# Fitting a minibinder to a Lentzea WXG100 protein

The surface our binder covered was a long, largely helical face of a Lentzea protein from the WXG100 family. Methionines, leucines and valines ran along it, bordered by polar and charged side chains. Against it lay the second and third helices of a 91-residue minibinder.

Target sequence: MTSGGRTWMEAAGVRSAAAKMATTGADMATNAAALARGLDAEGHCWGGDEAGQKFGTDYVPASDAVRKVMAEVAKTLQDIGKNLEESANLMEQQDRFNARGISG

Starting binder: DKIEALRKSIEASPANSPPTRILKKFLLELLDKLEKLAEAIEELKKIYKKKKKGKKTDKRARRQIELQIEFAEFDAEQLFKKIKEAAKALQ

Co-folded model of the target and the binder:
């Protein structure tokens, strides 16, 4: 009769995954901000010579594209984490109802 | 797997200038985050497979978990593609 215990352990697993996704999203947002500041600082060091042209043509657009995807992913990972926590709550509520033999 | 192959390609890229060093370090750190995301997705998949036998009320929770797996997999694929494209700037 331990199905309630199994479901409770599965809810804990869902919460663990939710935390990992939310933390990953927050770390990505922090990393993106740090990169943006680093690029701004380095941008003052390159002039309009050939090296500065290549920096602005290749490197900055590539890093900007990744930063934009990171921002979108960071947001959705935090939303995913919240939704998974709600799913875990539902799993636990259903398990408690089943274990009590809910009469109505 | 494809994340490890991309990591080795980025690690092998020369970083002869400050901007390429910054990008290289950033992409490698981002691949670490992508691996952690992939691990979390696999944890959810194991849980999802166990819930296939659930009652009717468990189907709602199972459907939500399935949807979040799909969102997370899409995010992981988009992130991987962008890292791969950005790594071309190291070449």
């Amino acid at each position: 009769m331990t199905s309630g215990g199994r479901t409770w352990m599965e809810a804990a697993g869902v919460r663990s995954a939710a935390a990992k996704m939310a933390t990953t999203g927050a770390d990505m947002a922090t990393n993106a901000a740090a990169l943006a500041r680093g690029l701004d600082a380095e941008g003052h060091c390159w002039g309009g010579d050939e090296a500065g042209q290549k920096f602005g043509t290749d490197y900055v657009p590539a890093s900007d594209a990744v930063r934009k995807v990171m921002a979108e992913v960071a947001k959705t990972l935090q939303d995913i984490g919240k939704n998974l926590e709600e799913s875990a709550n539902l799993m636990e509520q259903q398990d408690r109802f089943n274990a009590r033999g809910i009469s109505g | 797997d494809k994340i490890e192959a991309l990591r080795k390609s980025i690690e092998a890229s020369p970083a002869n200038s400050p901007p390429t060093r910054i990008l290289k370090k950033f992409l490698l750190e981002l691949l670490d985050k992508l691996e952690k995301l992939a691990e979390a997705i696999e944890e959810l998949k194991k849980i999802y497979k166990k819930k296939k036998k659930g009652k009717k009320t468990d189907k709602r929770a199972r459907r939500q978990i399935e949807l979040q797996i799909e969102f997370a997999e899409f995010d992981a694929e988009q992130l991987f593609k962008k890292i791969k494209e950005a790594a071309k700037a190291l070449q």

Every structure here was predicted, and every verdict on binding was computed from those structures rather than measured. Each design was built on, and compared with, the best so far, which I'll call the baseline.

## 1. E29Q

Introducing E29Q left the binder's predicted affinity about unchanged. Neither glutamate nor its neutral counterpart, glutamine, held a steady contact with the target, which probably explains why the charge mattered little. The starting binder remained our baseline.

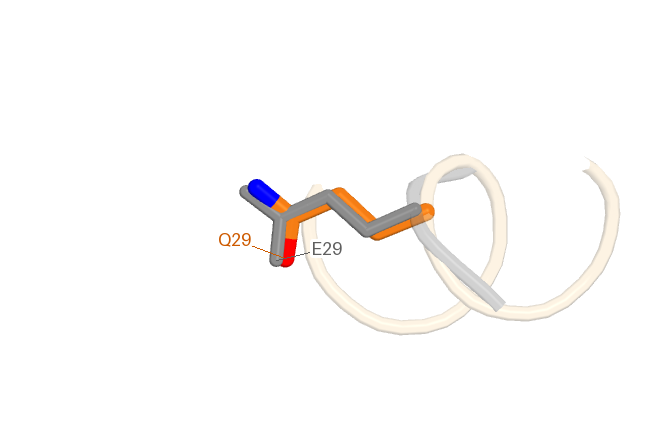
E29Q, with no target residue near enough to draw; close-ups show old side chains in gray, new ones in orange and target residues in blue. Each close-up shows one of several predicted models, with close polar atoms joined by dashes; some don't hold up in repeat predictions, and the text doesn't count them.

## 2. L44F

Per the model, binding after L44F moved sharply downward. The leucine, on helix 2, had nestled against target A17, M21 and L84. With phenylalanine, the binder could not be placed reliably, suggesting that this hydrophobic site had no room for a ring.

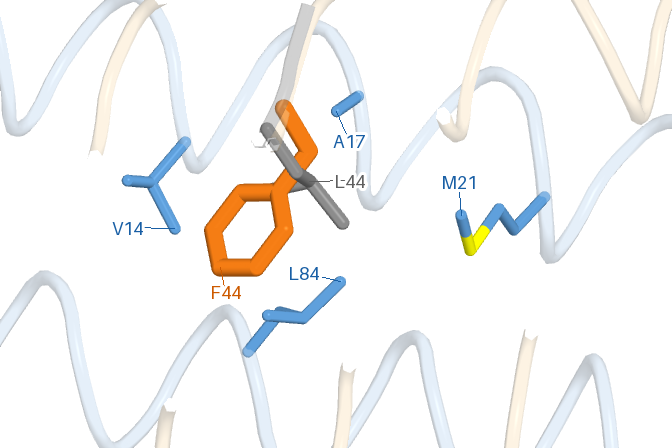
L44F laid onto the earlier pose, beside target V14, A17, M21 and L84.

## 3. I47R

Put simply, I47R made the modelled binder stick less tightly. Isoleucine had covered target E10, G13 and V14. Arginine might have paired with that glutamate, but it found no steady partner. The pose shifted, and binder E43 lost its packing against target K20.

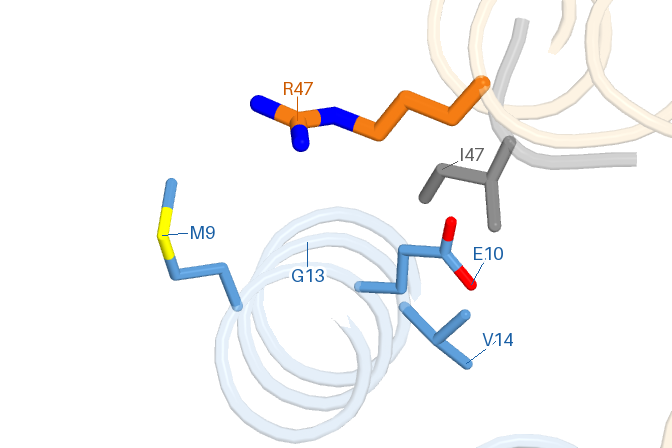
I47R with target M9, E10, G13 and V14.

## 4. L44Y+K55H

Introducing L44Y+K55H greatly decreased predicted affinity, and again no dependable pose emerged. Binder K55, in the loop, had only grazed target N98. I can't separate the mutations, but the phenylalanine result points to aromatic bulk at position 44.

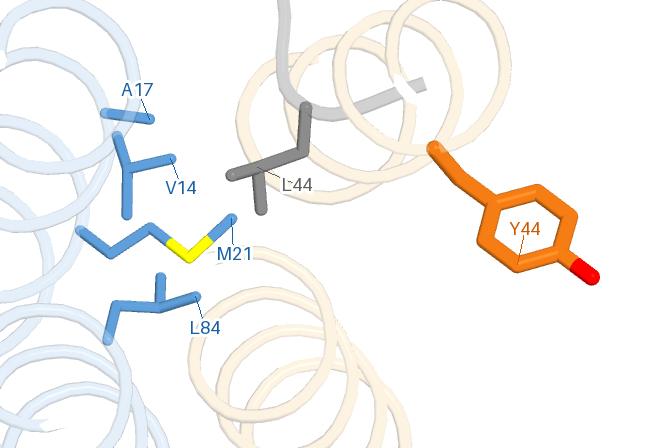
L44Y laid onto the earlier pose, beside target V14, A17, M21 and L84.

## 5. L37Y

After L37Y, computed binding fell below the baseline. Leucine had rested against target M21 and L77, whereas tyrosine met target V66, V69 and M70 in a different pose. Its larger, polar-tipped side chain probably fitted the original site poorly.

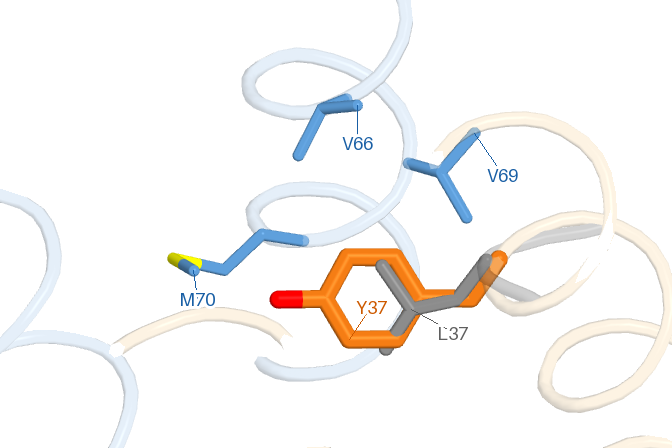
L37Y near target V66, V69 and M70, with the old binder laid onto the new pose.

## 6. T57S

T57S made the binder stick more tightly in the prediction. On helix 3, threonine had leaned against target Q94, which serine only brushed. Serine kept the hydroxyl and dropped a methyl group, but the contacts don't explain the gain. This became our baseline.

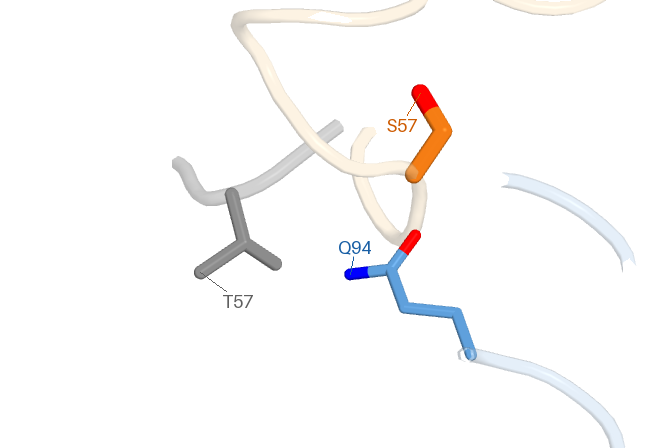
T57S near target Q94, with the old binder laid onto the new pose.

## 7. K33H+I41V+A89V

Adding K33H+I41V+A89V cut predicted affinity severely. Binder K33 had lain against target D27 and M28, forming a salt bridge with the aspartate. In a different pose, histidine met target E72, V73 and T76, binder V41 lost a faint contact with target M21, and binder V89 reached target G13 and V14. Losing the charge pair may have contributed, though no mutation was isolated.

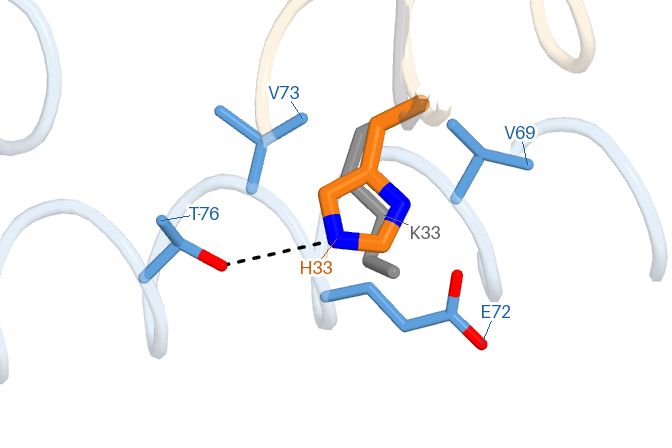
K33H near target V69, E72, V73 and T76, with the old binder laid onto the new pose.

## 8. Q64L

Per the model, Q64L moved binding downward. Glutamine had just skimmed target S87, while leucine turned up against distant target residues L39, E42, W46 and Y59. Perhaps a new hydrophobic side chain at the rim encouraged this different pose.

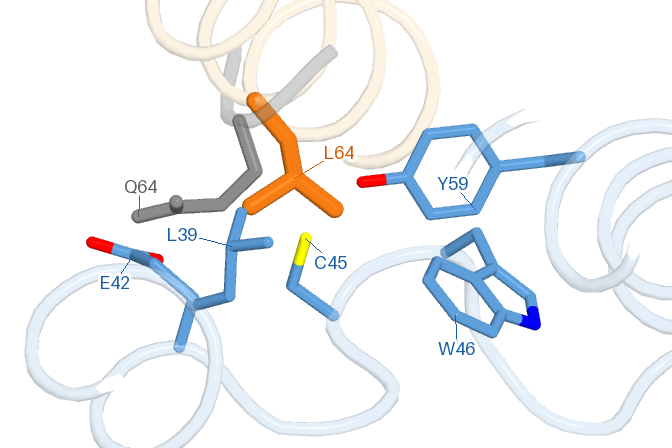
Q64L near target L39, E42, W46 and Y59, with the old binder laid onto the new pose.

## 9. L27R+I41L+D75N

Put simply, L27R+I41L+D75N made the predicted grip far weaker. Binder D75 had touched target V73 and hydrogen-bonded to T76; with the pose changed, asparagine met target M28 and M70. Binder position 27 lost its light contact with target V66, which binder L41 now grazed. Arginine may have suited that nonpolar spot badly, but any of the mutations could have contributed.

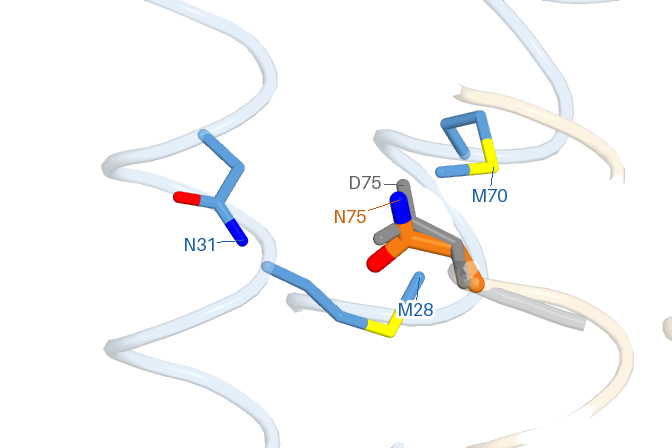
D75N near target M28, N31 and M70, with the old binder laid onto the new pose.

## 10. E29D+D58Y

Introducing E29D+D58Y greatly lowered computed affinity. Binder D58 had shared a backbone hydrogen bond with target Q94. In another pose, tyrosine lay against target W46 and hydrogen-bonded to the backbone of A51 and G52, while binder position 29 moved from the edge of target N31 to T76. Those new contacts apparently didn't compensate for leaving the original arrangement.

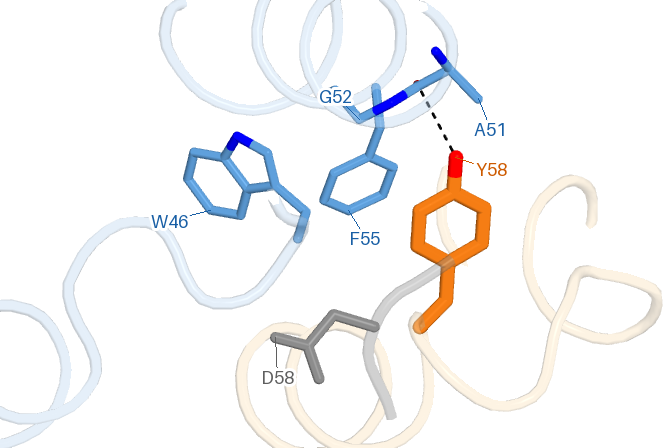
D58Y near target W46, A51, G52 and F55, with the old binder laid onto the new pose.

## 11. P18I+A40I+A89K

With P18I+A40I+A89K, modelled binding moved upward. Binder position 18 traded target W46 for E42, and position 40 kept target A17, K20 and M21, perhaps filling that space better. The long lysine settled against target A62 and A65, where alanine had hardly reached the surface. As the pose shifted, binder L23 gained target A62 and S63. No mutation can claim sole credit, and all three joined the baseline.

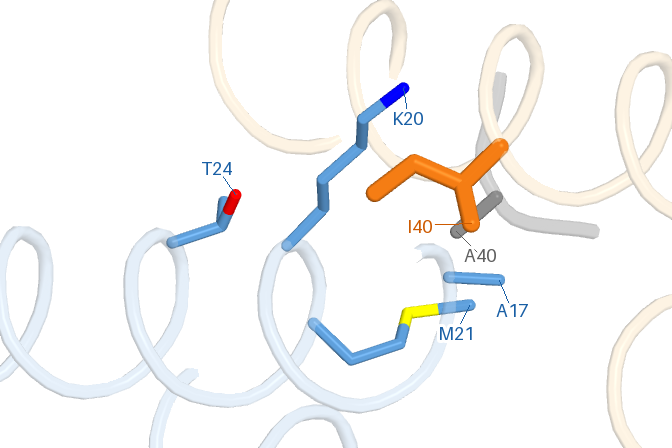
A40I with target A17, K20, M21 and T24.

## 12. I18T+I40M+I65R

I18T+I40M+I65R left the modelled binder sticking about as before. Threonine let go of target E42, methionine exchanged target K20 for L84, and arginine gave up target V14 and S87 while forming a salt bridge with E10. Gains and losses may have cancelled, and the baseline stood.

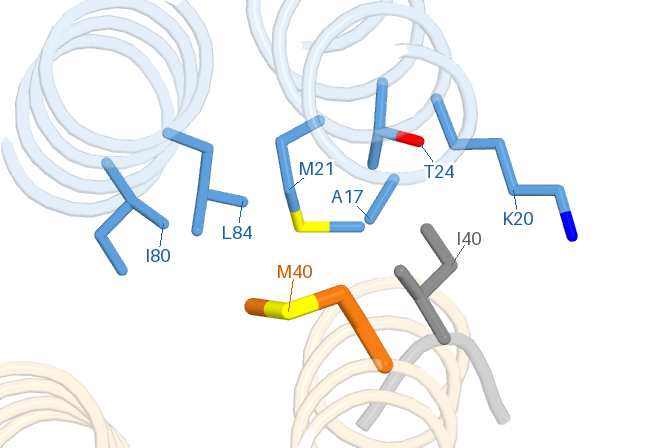
I40M with target A17, K20, M21, T24, I80 and L84.

## 13. G54N

Introducing G54N left predicted affinity essentially unchanged. The loop glycine had no steady target partner, and asparagine only skimmed target R6 and E10. Binder K51 gained a salt bridge to target E10, but binder L44 lost target V14. The mutation was not kept.

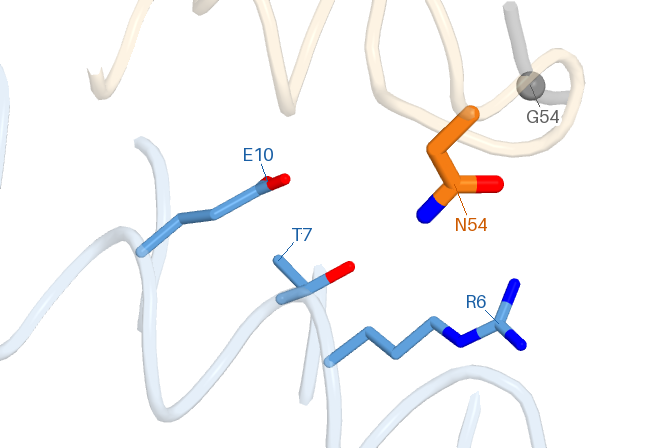
G54N with target R6, T7 and E10.

## 14. I22L+F26G

Per the model, binding rose after I22L+F26G. Leucine kept isoleucine's contact with target L39 and added G38. Phenylalanine had covered target N31, A34, L35 and M70, whereas glycine scarcely reached M70. The contacts alone don't explain the gain, and glycine usually destabilizes helices. Removing the ring may have let the helices settle together, but neither mutation was tested alone. Both entered the baseline.

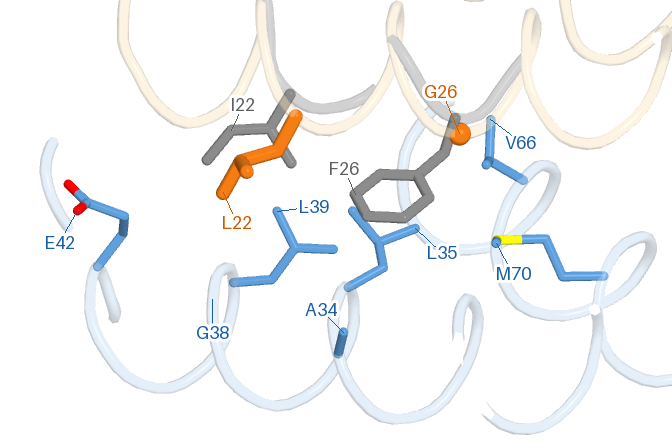
I22L+F26G with target A34, L35, G38, L39, E42, V66 and M70.

## 15. G54N

On this new baseline, G54N left the predicted grip much as it was. Asparagine grazed target R6, where glycine had held no steady contact, and binder S57 lost a hydrogen bond to target N98. The position again seemed peripheral, and glycine stayed.

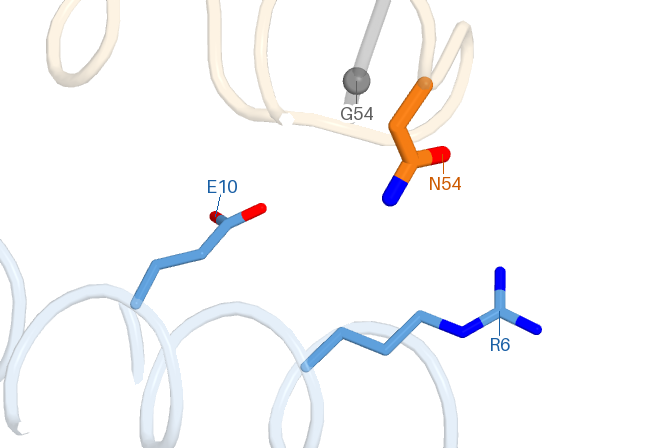
G54N near target R6 and E10, with the old binder laid onto the new pose.

## 16. G54A+K55P+A86L

Introducing G54A+K55P+A86L decreased predicted affinity. Neither new loop residue held onto the target. Leucine added target V69 to alanine's contacts with A65 and V66, but binder L27, L79 and K89 lost target V66, T76 and A62, respectively. Leucine may have acted as a wedge, or alanine and proline may have strained the loop. The baseline stayed.

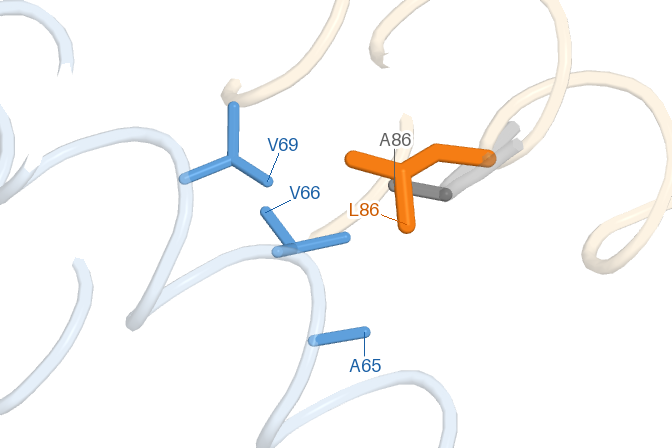
A86L with target A65, V66 and V69.

## What this target wanted

The best design was number 14, carrying P18I+I22L+F26G+A40I+T57S+A89K. Its predicted binding was far better than the starting binder's, and its interface was modelled with confidence.

Final binder: DKIEALRKSIEASPANSIPTRLLKKGLLELLDKLEKLAEIIEELKKIYKKKKKGKKSDKRARRQIELQIEFAEFDAEQLFKKIKEAAKKLQ

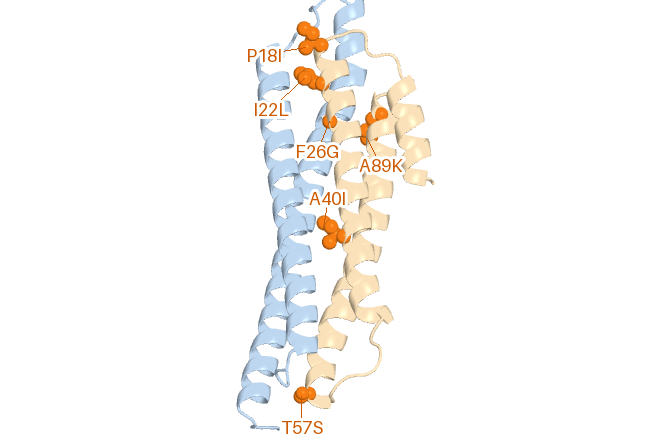
The final complex, with the target pale blue, the binder pale orange and side chains changed from the start as orange spheres.

So what did the predictions favor? They favored an aliphatic stripe along binder helix 2: L23 against target L39 and Y59, L30 against M28 and M70, L37 against M21 and L77, L44 against V14, A17 and L84, and I47 over G13. On helix 3, binder I65, A72, L79 and A86 extended the packing. At the edges, binder E43 and K82 formed salt bridges with target K20 and E72, and serine was preferred to threonine at binder position 57.

They also favored binder I18, I40 and K89 as a group, and L22 with G26 as a pair. They disfavored aromatic rings at binder positions 37 and 44, arginine at 47 and leucine at 64. Combinations replacing binder K33, D58 or D75 fared poorly too, so keeping those polar residues looked prudent. Above all, the predictions favored side chains that fitted the existing groove, since every design that moved to a different pose fared worse.